The target was a YdhG-like domain-containing protein from a Flavobacteriales bacterium, and the sequence used may represent a single domain. Its binding site consisted mainly of strands and loops, with a short piece of helix at one edge. The binder was a nanobody (VHH) of 114 residues, numbered here sequentially along the chain. All structures and binding effects were computed from modelled interfaces, and none was measured.

Target sequence: MDNRAIIFQDLKSILSKYADQLAESGNNETTYHLHGTIPARVGKTDYAGIYFASAVIRTKFVALHFFPIYTHVAEFDAIDAIDANLRKCLKGKSCFHIKKDNKDLYKEIKNLLDLGLKVYRQEGWI

Starting nanobody sequence: QVQLQESGGGLVQAGGSLRLSCAASGSIFDEALVGWYRQAPGKQREFVAISFPDRTNYAGSVKGRFTISRDNAKNTVYLQMNSLEPEDTAVYYCNVQFMPDNYWGQGTQVTVSA

The two are predicted to dock like this:
């Protein structure tokens, strides 16, 4: 099992603890997705199950996608909304490139997921 | 890339039934969210039904009358519409969601006459 497979299983283990409040999809050896369970509209775009977070094995890293950054820009631009180590992994708008099985980094991911769940609940999307 | 082909629309009298089908191309169907929206003239597009891999959800206005189902072997989602009312008249759109993509069909017209 290469390093990416270890990281993926760790991220899937973290994400799966939210499955009692969210819906799973894309659940296989290389992908794992979580969605809201109540229809959402973001701008003009409809989501019957709005994306929340996912882990996907890529060529050089495991991608952690976190859709709340996209839907709640102001909340996640705040200086302390995303912890420092995790922020260094952020590439583009909402994708974190996870290259290490690091327990401090995993704790920061859990904090981010908790915040994401809070804002989605406030929207009524879960 | 996913391509969606809807069928089964048409004209039906109130109280009647129709079954919509949507065939999807691609290998991701089993793990995708698949469902239906509709849009009546002059109205905003609205949610009808969704099939998650492990559960379903319905708009309140159709619950008990409409049933979503999927056939993963055929990459096809169905909408069985019973007890149709004139208010169900709309273009019905097939929707497939697989992170990060959100695919839509071209729509099929359902017209329910009084």
């Amino acid at each position: 099992m290469d390093n990416r497979a270890i990281i993926f299983q760790d991220l899937k283990s973290i994400l799966s603890k939210y499955a009692d409040q969210l819906a799973e999809s894309g659940n296989n050896e290389t992908t794992y997705h979580l969605h809201g369970t109540i229809p959402a509209r973001v701008g003009k775009t409809d989501y019957a199950g709005i994306y929340f977070a996912s882990a996907v094995i890529r060529t050089k890293f495991v991608a952690l996608h976190f859709f709340p950054i996209y839907t709640h820009v102001a909340e996640f631009d705040a200086i302390d909304a995303i912890d420092a180590n995790l922020r260094k992994c952020l590439k583009g708008k909402s994708c974190f490139h996870i290259k290490k099985d690091n327990k401090d980094l995993y704790k920061e991911i859990k904090n981010l997921l908790d915040l994401g769940l809070k804002v989605y609940r406030q929207e009524g999307w879960i | 890339q996913v391509q969606l082909q809807e069928s089964g629309g048409g004209l039906v009298q109130a109280g009647g039934s129709l079954r919509l089908s949507c065939a999807a191309s691609g290998s991701i169907f089993d793990e995708a969210l698949v469902g239906w929206y509709r849009q009546a003239p002059g109205k905003q597009r609205e949610f009808v039904a969704i099939s998650f891999p492990d559960r379903t959800n319905y708009a309140g206005s159709v619950k008990g009358r409409f049933t979503i189902s999927r056939d993963n072997a055929k990459n096809t989602v169905y909408l069985q519409m019973n007890s149709l009312e004139p208010e169900d008249t709309a273009v019905y759109y097939c929707n497939v969601q697989f992170m990060p993509d959100n695919y839509w069909g071209q729509g099929t017209q359902v017209t329910v006459s009084a």

In the starting model, CDR1 and CDR2 lay against the target stretches around Ala23 to Asn27 and His35 to Thr37, while CDR3 and several framework residues met the segment from Asp46 to Tyr51. Each mutant was made from, and compared with, the best design available at the time, termed the reference.

Asn102Gln in CDR3, when compared with the starting design, produced tighter predicted binding. Both amides formed a hydrogen bond to the backbone of target Asp46, so the additional methylene left the type of contact unchanged. Elsewhere, binder Glu31 gained a hydrogen bond to target Asn28, and binder Gln97 stopped packing against target Tyr47. The longer side chain may have reached Asp46 with less strain, although the contacts did not establish this. The mutant became the reference.

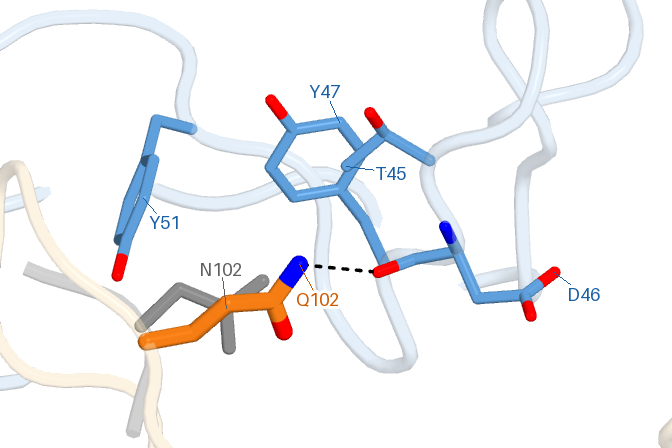
Asn102Gln beside target Thr45, Asp46, Tyr47 and Tyr51, with the old side chain in gray, the new one in orange and the target residues in blue. In every panel, a dashed line is a polar contact in that particular model; the text goes by what most predictions agree on, which may be fewer bonds.

What Gln97Leu in CDR3 produced was much weaker predicted binding. Glutamine had hydrogen-bonded to the backbone of target Ala48 and Gly49 and packed against Tyr51. Leucine kept only the packing, and the backbone hydrogen bond from binder Asp101 to target Tyr51 also disappeared. A hydrocarbon side chain cannot pair with backbone polar groups, which probably left this part of the target loop unsatisfied. Gln97 was retained.

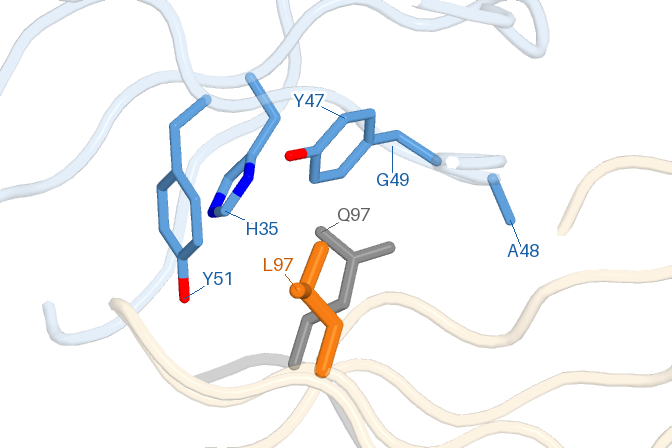
Gln97Leu with target His35, Tyr47, Ala48, Gly49 and Tyr51.

With Leu33Ile in CDR1, predicted binding worsened sharply. Leucine had packed against target His35 and Gly49, whereas isoleucine reached only His35. Binder Phe52 also exchanged its contact with target His35 for one with Thr37. Since the two isomers are similar in size and hydrophobicity, shape was the likely cause, with branching at the β-carbon placing bulk close to the backbone. The reference was unchanged.

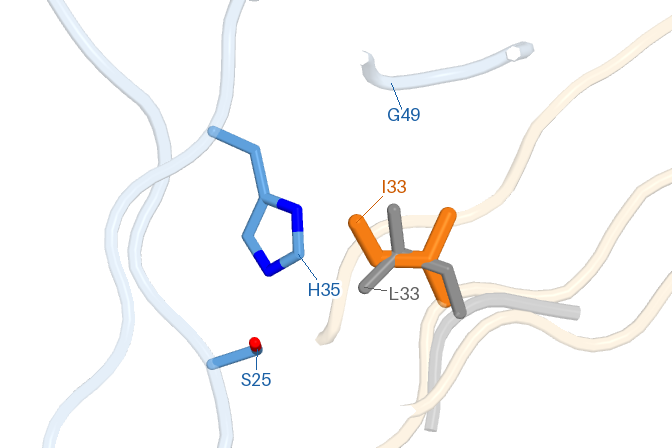
Leu33Ile with target Ser25, His35 and Gly49.

For Leu33His/Met99Gly, which altered CDR1 and CDR3 together, predicted binding to the target was higher. Histidine gave up the leucine's contact with target Gly49 but packed against Ala23, Glu24, Ser25 and His35, and it formed a hydrogen bond to the backbone of Glu24. Met99 had rested on target His33, Tyr51 and Phe67. In its place, glycine made backbone hydrogen bonds to target Ser25 and His35.

Around these sites, binder Gln97 gained packing on target Ala48 and Gly49, binder Tyr37 lost its packing on Ala48, and binder Phe52 traded target His35 and Gly49 for Thr37. A flat, polar ring and a closely approaching backbone plausibly suited the polar strand surface better than two aliphatic side chains, but the gain could not be assigned to either substitution alone. Both were carried forward in the new reference.

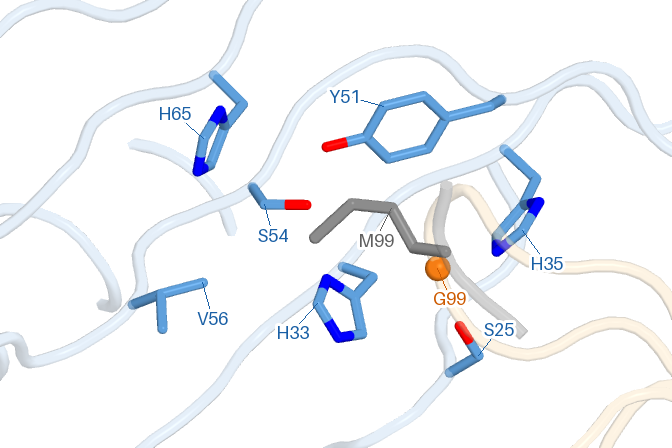
The Met99Gly substitution with target Ser25, His33, His35, Tyr51 and His65 among the surrounding residues.

The predicted outcome of Pro100Glu in CDR3 was a large loss of target engagement. Glutamate packed against target Tyr51, as proline had. However, the neighbouring Gly99 lost its hydrogen bond to target His35, and binder Gln97 no longer packed on Ala48 or Gly49. These changes suggested that the proline ring, which restricts backbone rotation, helped hold CDR3 in position. The substitution was discarded.

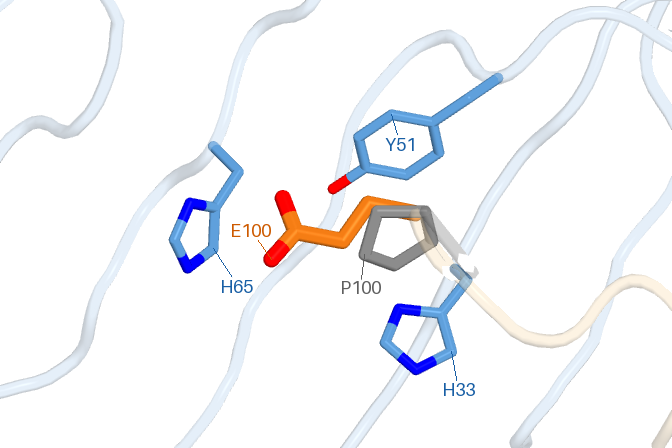
Pro100Glu with target His33, Tyr51 and His65.

The His33Tyr/Phe98His mutant, changed in CDR1 and CDR3, was predicted to bind far worse and was dropped. Tyrosine at binder position 33 kept the packing on target Ser25 and His35 but lost Ala23 and Glu24, including the backbone hydrogen bond. Phe98 had packed against target Gly26 and His33, whereas histidine there only grazed the target's His33. Binder Phe52 also lost target Ala23 and binder Gln97 lost Ala48, and new packing on target Tyr47 and His35 evidently did not compensate. The ring may have been too large at position 33, too small at position 98, or both.

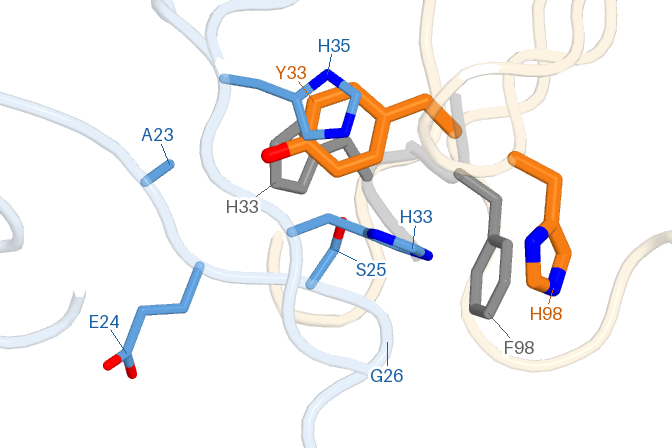
His33Tyr/Phe98His with target Ala23, Glu24, Ser25, Gly26, His33 and His35.

Glu31Ile in CDR1, set against the reference, gave much looser modelled binding. The packing and main-chain hydrogen bond with target Gly26 survived, but isoleucine could not replace the hydrogen bond from glutamate to Asn28. Farther away, binder Arg45 lost its backbone hydrogen bond to target Arg41, and binder Gln97 shifted its contacts from Ala48 to His35. The polar loop around Asn28 appeared to favor a hydrogen-bonding partner, and Glu31 was kept.

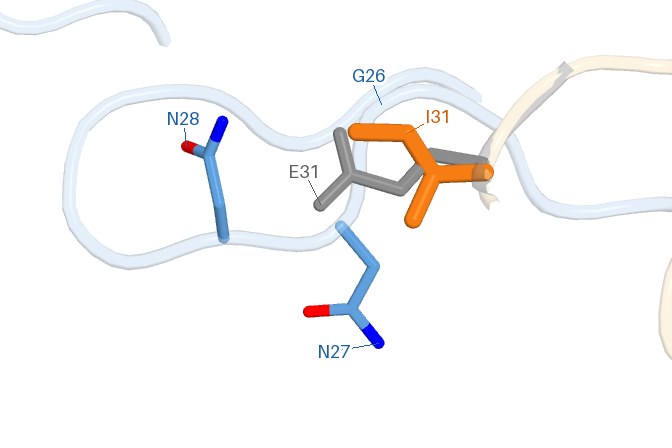
Glu31Ile with target Gly26, Asn27 and Asn28.

Phe52Leu in CDR2 led to far weaker predicted binding and was not adopted. Phenylalanine had packed against target Ala23 and Thr37. With leucine, the complex could not be modelled reliably, so no new contacts could be assigned. The smaller, branched side chain may have been unable to span these two target residues.

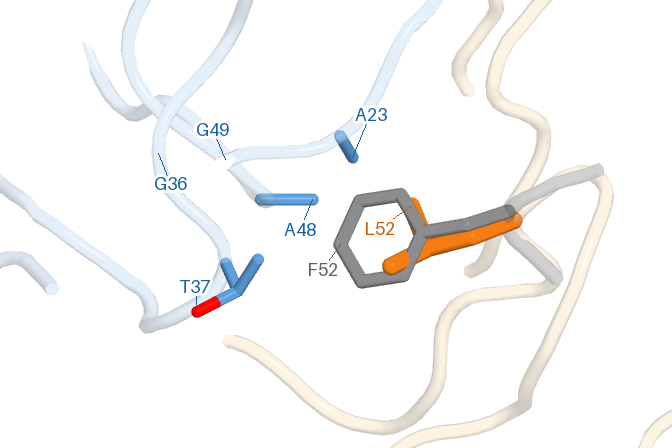
Phe52Leu with target Ala23, Gly36, Thr37, Ala48 and Gly49.

Modelled binding deteriorated greatly with Pro100Leu in CDR3. Leucine preserved the contact with target Tyr51, yet binder Gln97 lost its hydrogen bond to Ala48 and its packing on Ala48 and Gly49. A hydrophobic replacement thus disturbed the same neighbour as the charged one had. This supported the inference that proline mattered for the shape of the loop, and it remained in place.

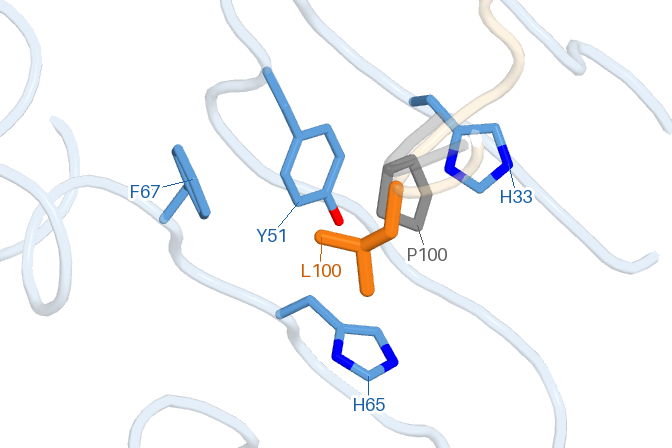
Pro100Leu with target His33, Tyr51, His65 and Phe67.

For Ile50Val/Gln102Asn, in CDR2 and CDR3, computed binding was much lower. Each substitution removed one carbon and kept the original contact, with valine packing on target Ala48 and asparagine bonding to the backbone of Asp46. Nevertheless, binder Phe47 and Gln97 both lost contact with Ala48, and Gln97 engaged target His35 instead. The return to asparagine reversed an earlier favorable substitution and may have contributed, but the effect of valine was not isolated. Neither was kept.

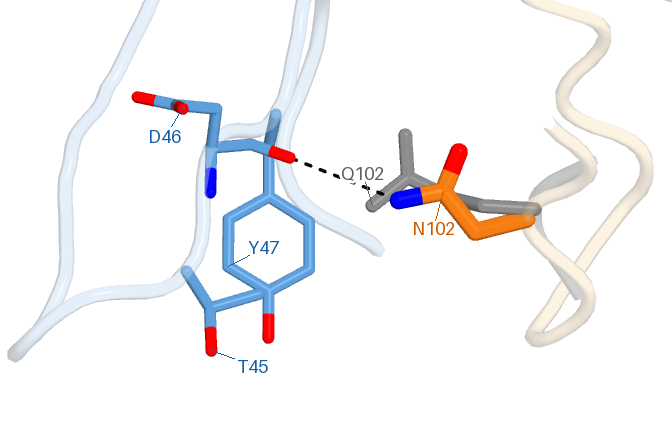
The Gln102Asn substitution with target Thr45, Asp46 and Tyr47.

The effect of Phe52Met in CDR2 on target engagement was a large predicted loss. No dependable binding arrangement emerged to replace the packing of phenylalanine on target Ala23 and Thr37. Together with the leucine result, this suggested that hydrophobicity was insufficient here and that the broad, rigid aromatic ring was important. Phe52 was retained.

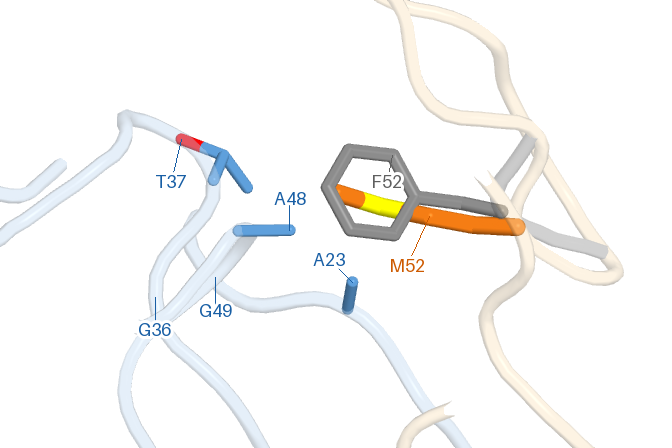
Phe52Met with target Ala23, Gly36, Thr37, Ala48 and Gly49.

The Arg55Tyr mutant in CDR2 was predicted to bind the target much worse and was set aside. Arginine had made only marginal contact with target Thr37, yet with tyrosine the placement of the nanobody became uncertain. So slight a contact did not explain so large an effect.

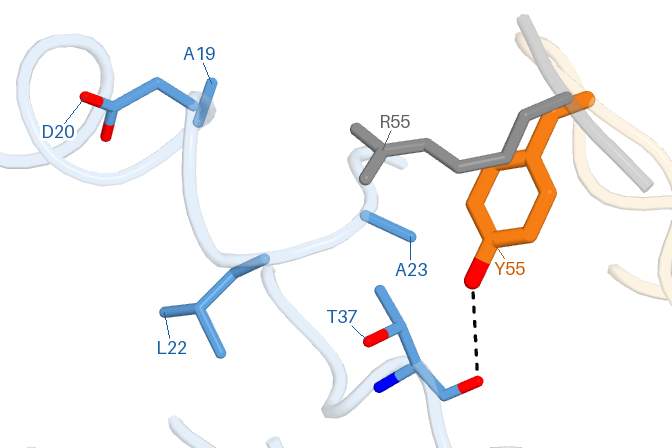
Arg55Tyr with target Ala19, Asp20, Leu22, Ala23 and Thr37.

Gly99Met in CDR3, relative to the reference, produced far looser predicted binding. The backbone of glycine had hydrogen-bonded to target Ser25 and His35, and restoring methionine left no credible model of the complex. Methionine had been accommodated earlier alongside binder Leu33, so the two positions were probably coupled. With histidine at binder position 33, there may have been no room for a side chain at position 99. Glycine was kept.

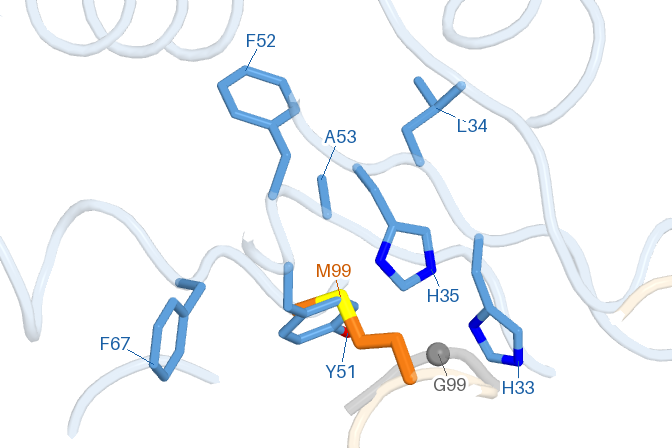
Gly99Met, laid onto the pose of the reference, with target His33, His35, Tyr51 and Phe67 among the nearby residues.

What Arg55Asp in CDR2 yielded was much weaker computed binding. The glancing contact of arginine with target Thr37 again gave way to a complex that could not be placed with confidence. Both replacements at this position removed a long, positively charged side chain near target Asp20, so lost electrostatic attraction was a possible common cause, although no salt bridge had been modelled. Arg55 was retained.

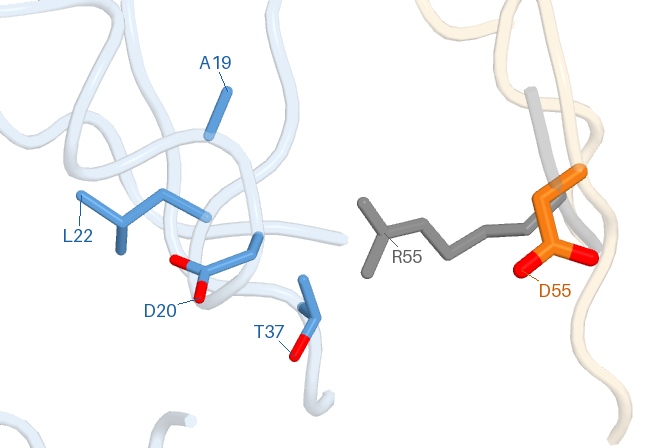
Arg55Asp, laid onto the pose of the reference, with target Ala19, Asp20, Leu22 and Thr37.

With Ile50Thr in CDR2, predicted binding fell steeply. Threonine still packed against target Ala48, but binder Gln97 lost its hydrogen bond to Ala48 and its packing on Ala48 and Gly49, turning to His35. A similar shift had accompanied valine at this position. The full nonpolar bulk of isoleucine may therefore have helped seat the target loop against Gln97. The reference stood.

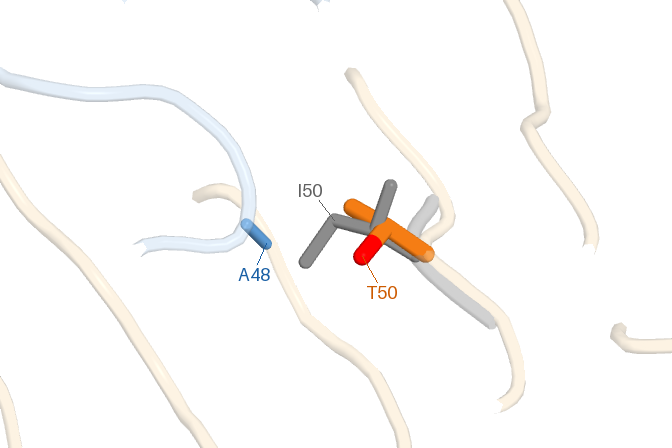
Ile50Thr with target Ala48.

For Phe98Tyr in CDR3, predicted binding to the target was higher. Tyrosine packed against target Gly26 and His33, just as phenylalanine had, and its hydroxyl made no identified hydrogen bond. The contacts therefore did not account for the gain, although a more polar ring tip may have suited the polar surroundings. The substitution was adopted.

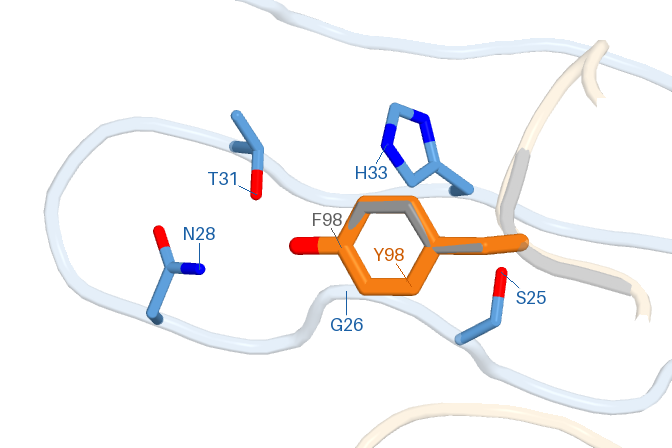
Phe98Tyr with target Ser25, Gly26, Asn28, Thr31 and His33.

The best design overall thus carried Leu33His/Phe98Tyr/Met99Gly/Asn102Gln. It was predicted to bind far better than the starting nanobody, and its interface was modelled with confidence.

Final nanobody sequence: QVQLQESGGGLVQAGGSLRLSCAASGSIFDEAHVGWYRQAPGKQREFVAISFPDRTNYAGSVKGRFTISRDNAKNTVYLQMNSLEPEDTAVYYCNVQYGPDQYWGQGTQVTVSA

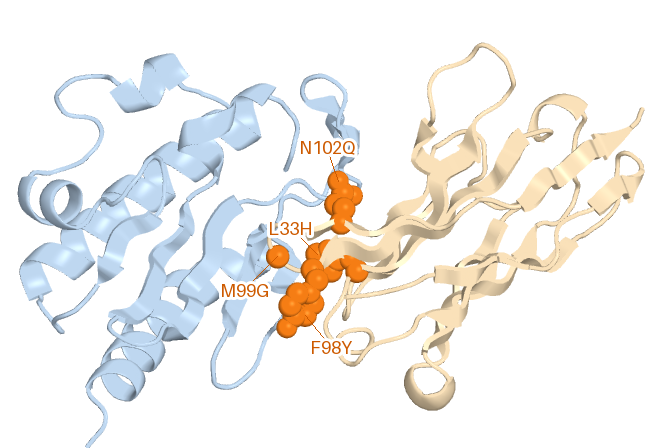
The final complex, with the target in pale blue, the binder in pale orange and the side chains that differ from the start as orange spheres.

Taken together, the predictions favored a binder that paired polar groups with the target's exposed backbone and supported them with closely fitted packing. Along the target stretch from Ala23 to Asn28 and at His35, they favored binder His33 combined with Gly99, a hydrogen-bonding glutamate at position 31, and a six-membered aromatic ring at position 98, preferably tyrosine. In CDR2, they favored an aromatic Phe52 across target Ala23 and Thr37 and a long, basic Arg55, which bonded to the backbone of target Leu22 in the final model.

Along the target segment from Asp46 to Tyr51, the preferred residues were glutamines at binder positions 97 and 102 for backbone hydrogen bonds, isoleucine at 50 against Ala48, and a rigid proline at 100 against Tyr51. Framework Tyr37, Arg45, Phe47 and Trp104 completed this patch, with Arg45 forming a salt bridge to target Asp46, but they were never varied. The predictions disfavored aliphatic replacements for Glu31, Phe52 or Gln97, smaller side chains at position 50, loss of Arg55 or Pro100, and restoration of bulk at position 99 once binder His33 was present.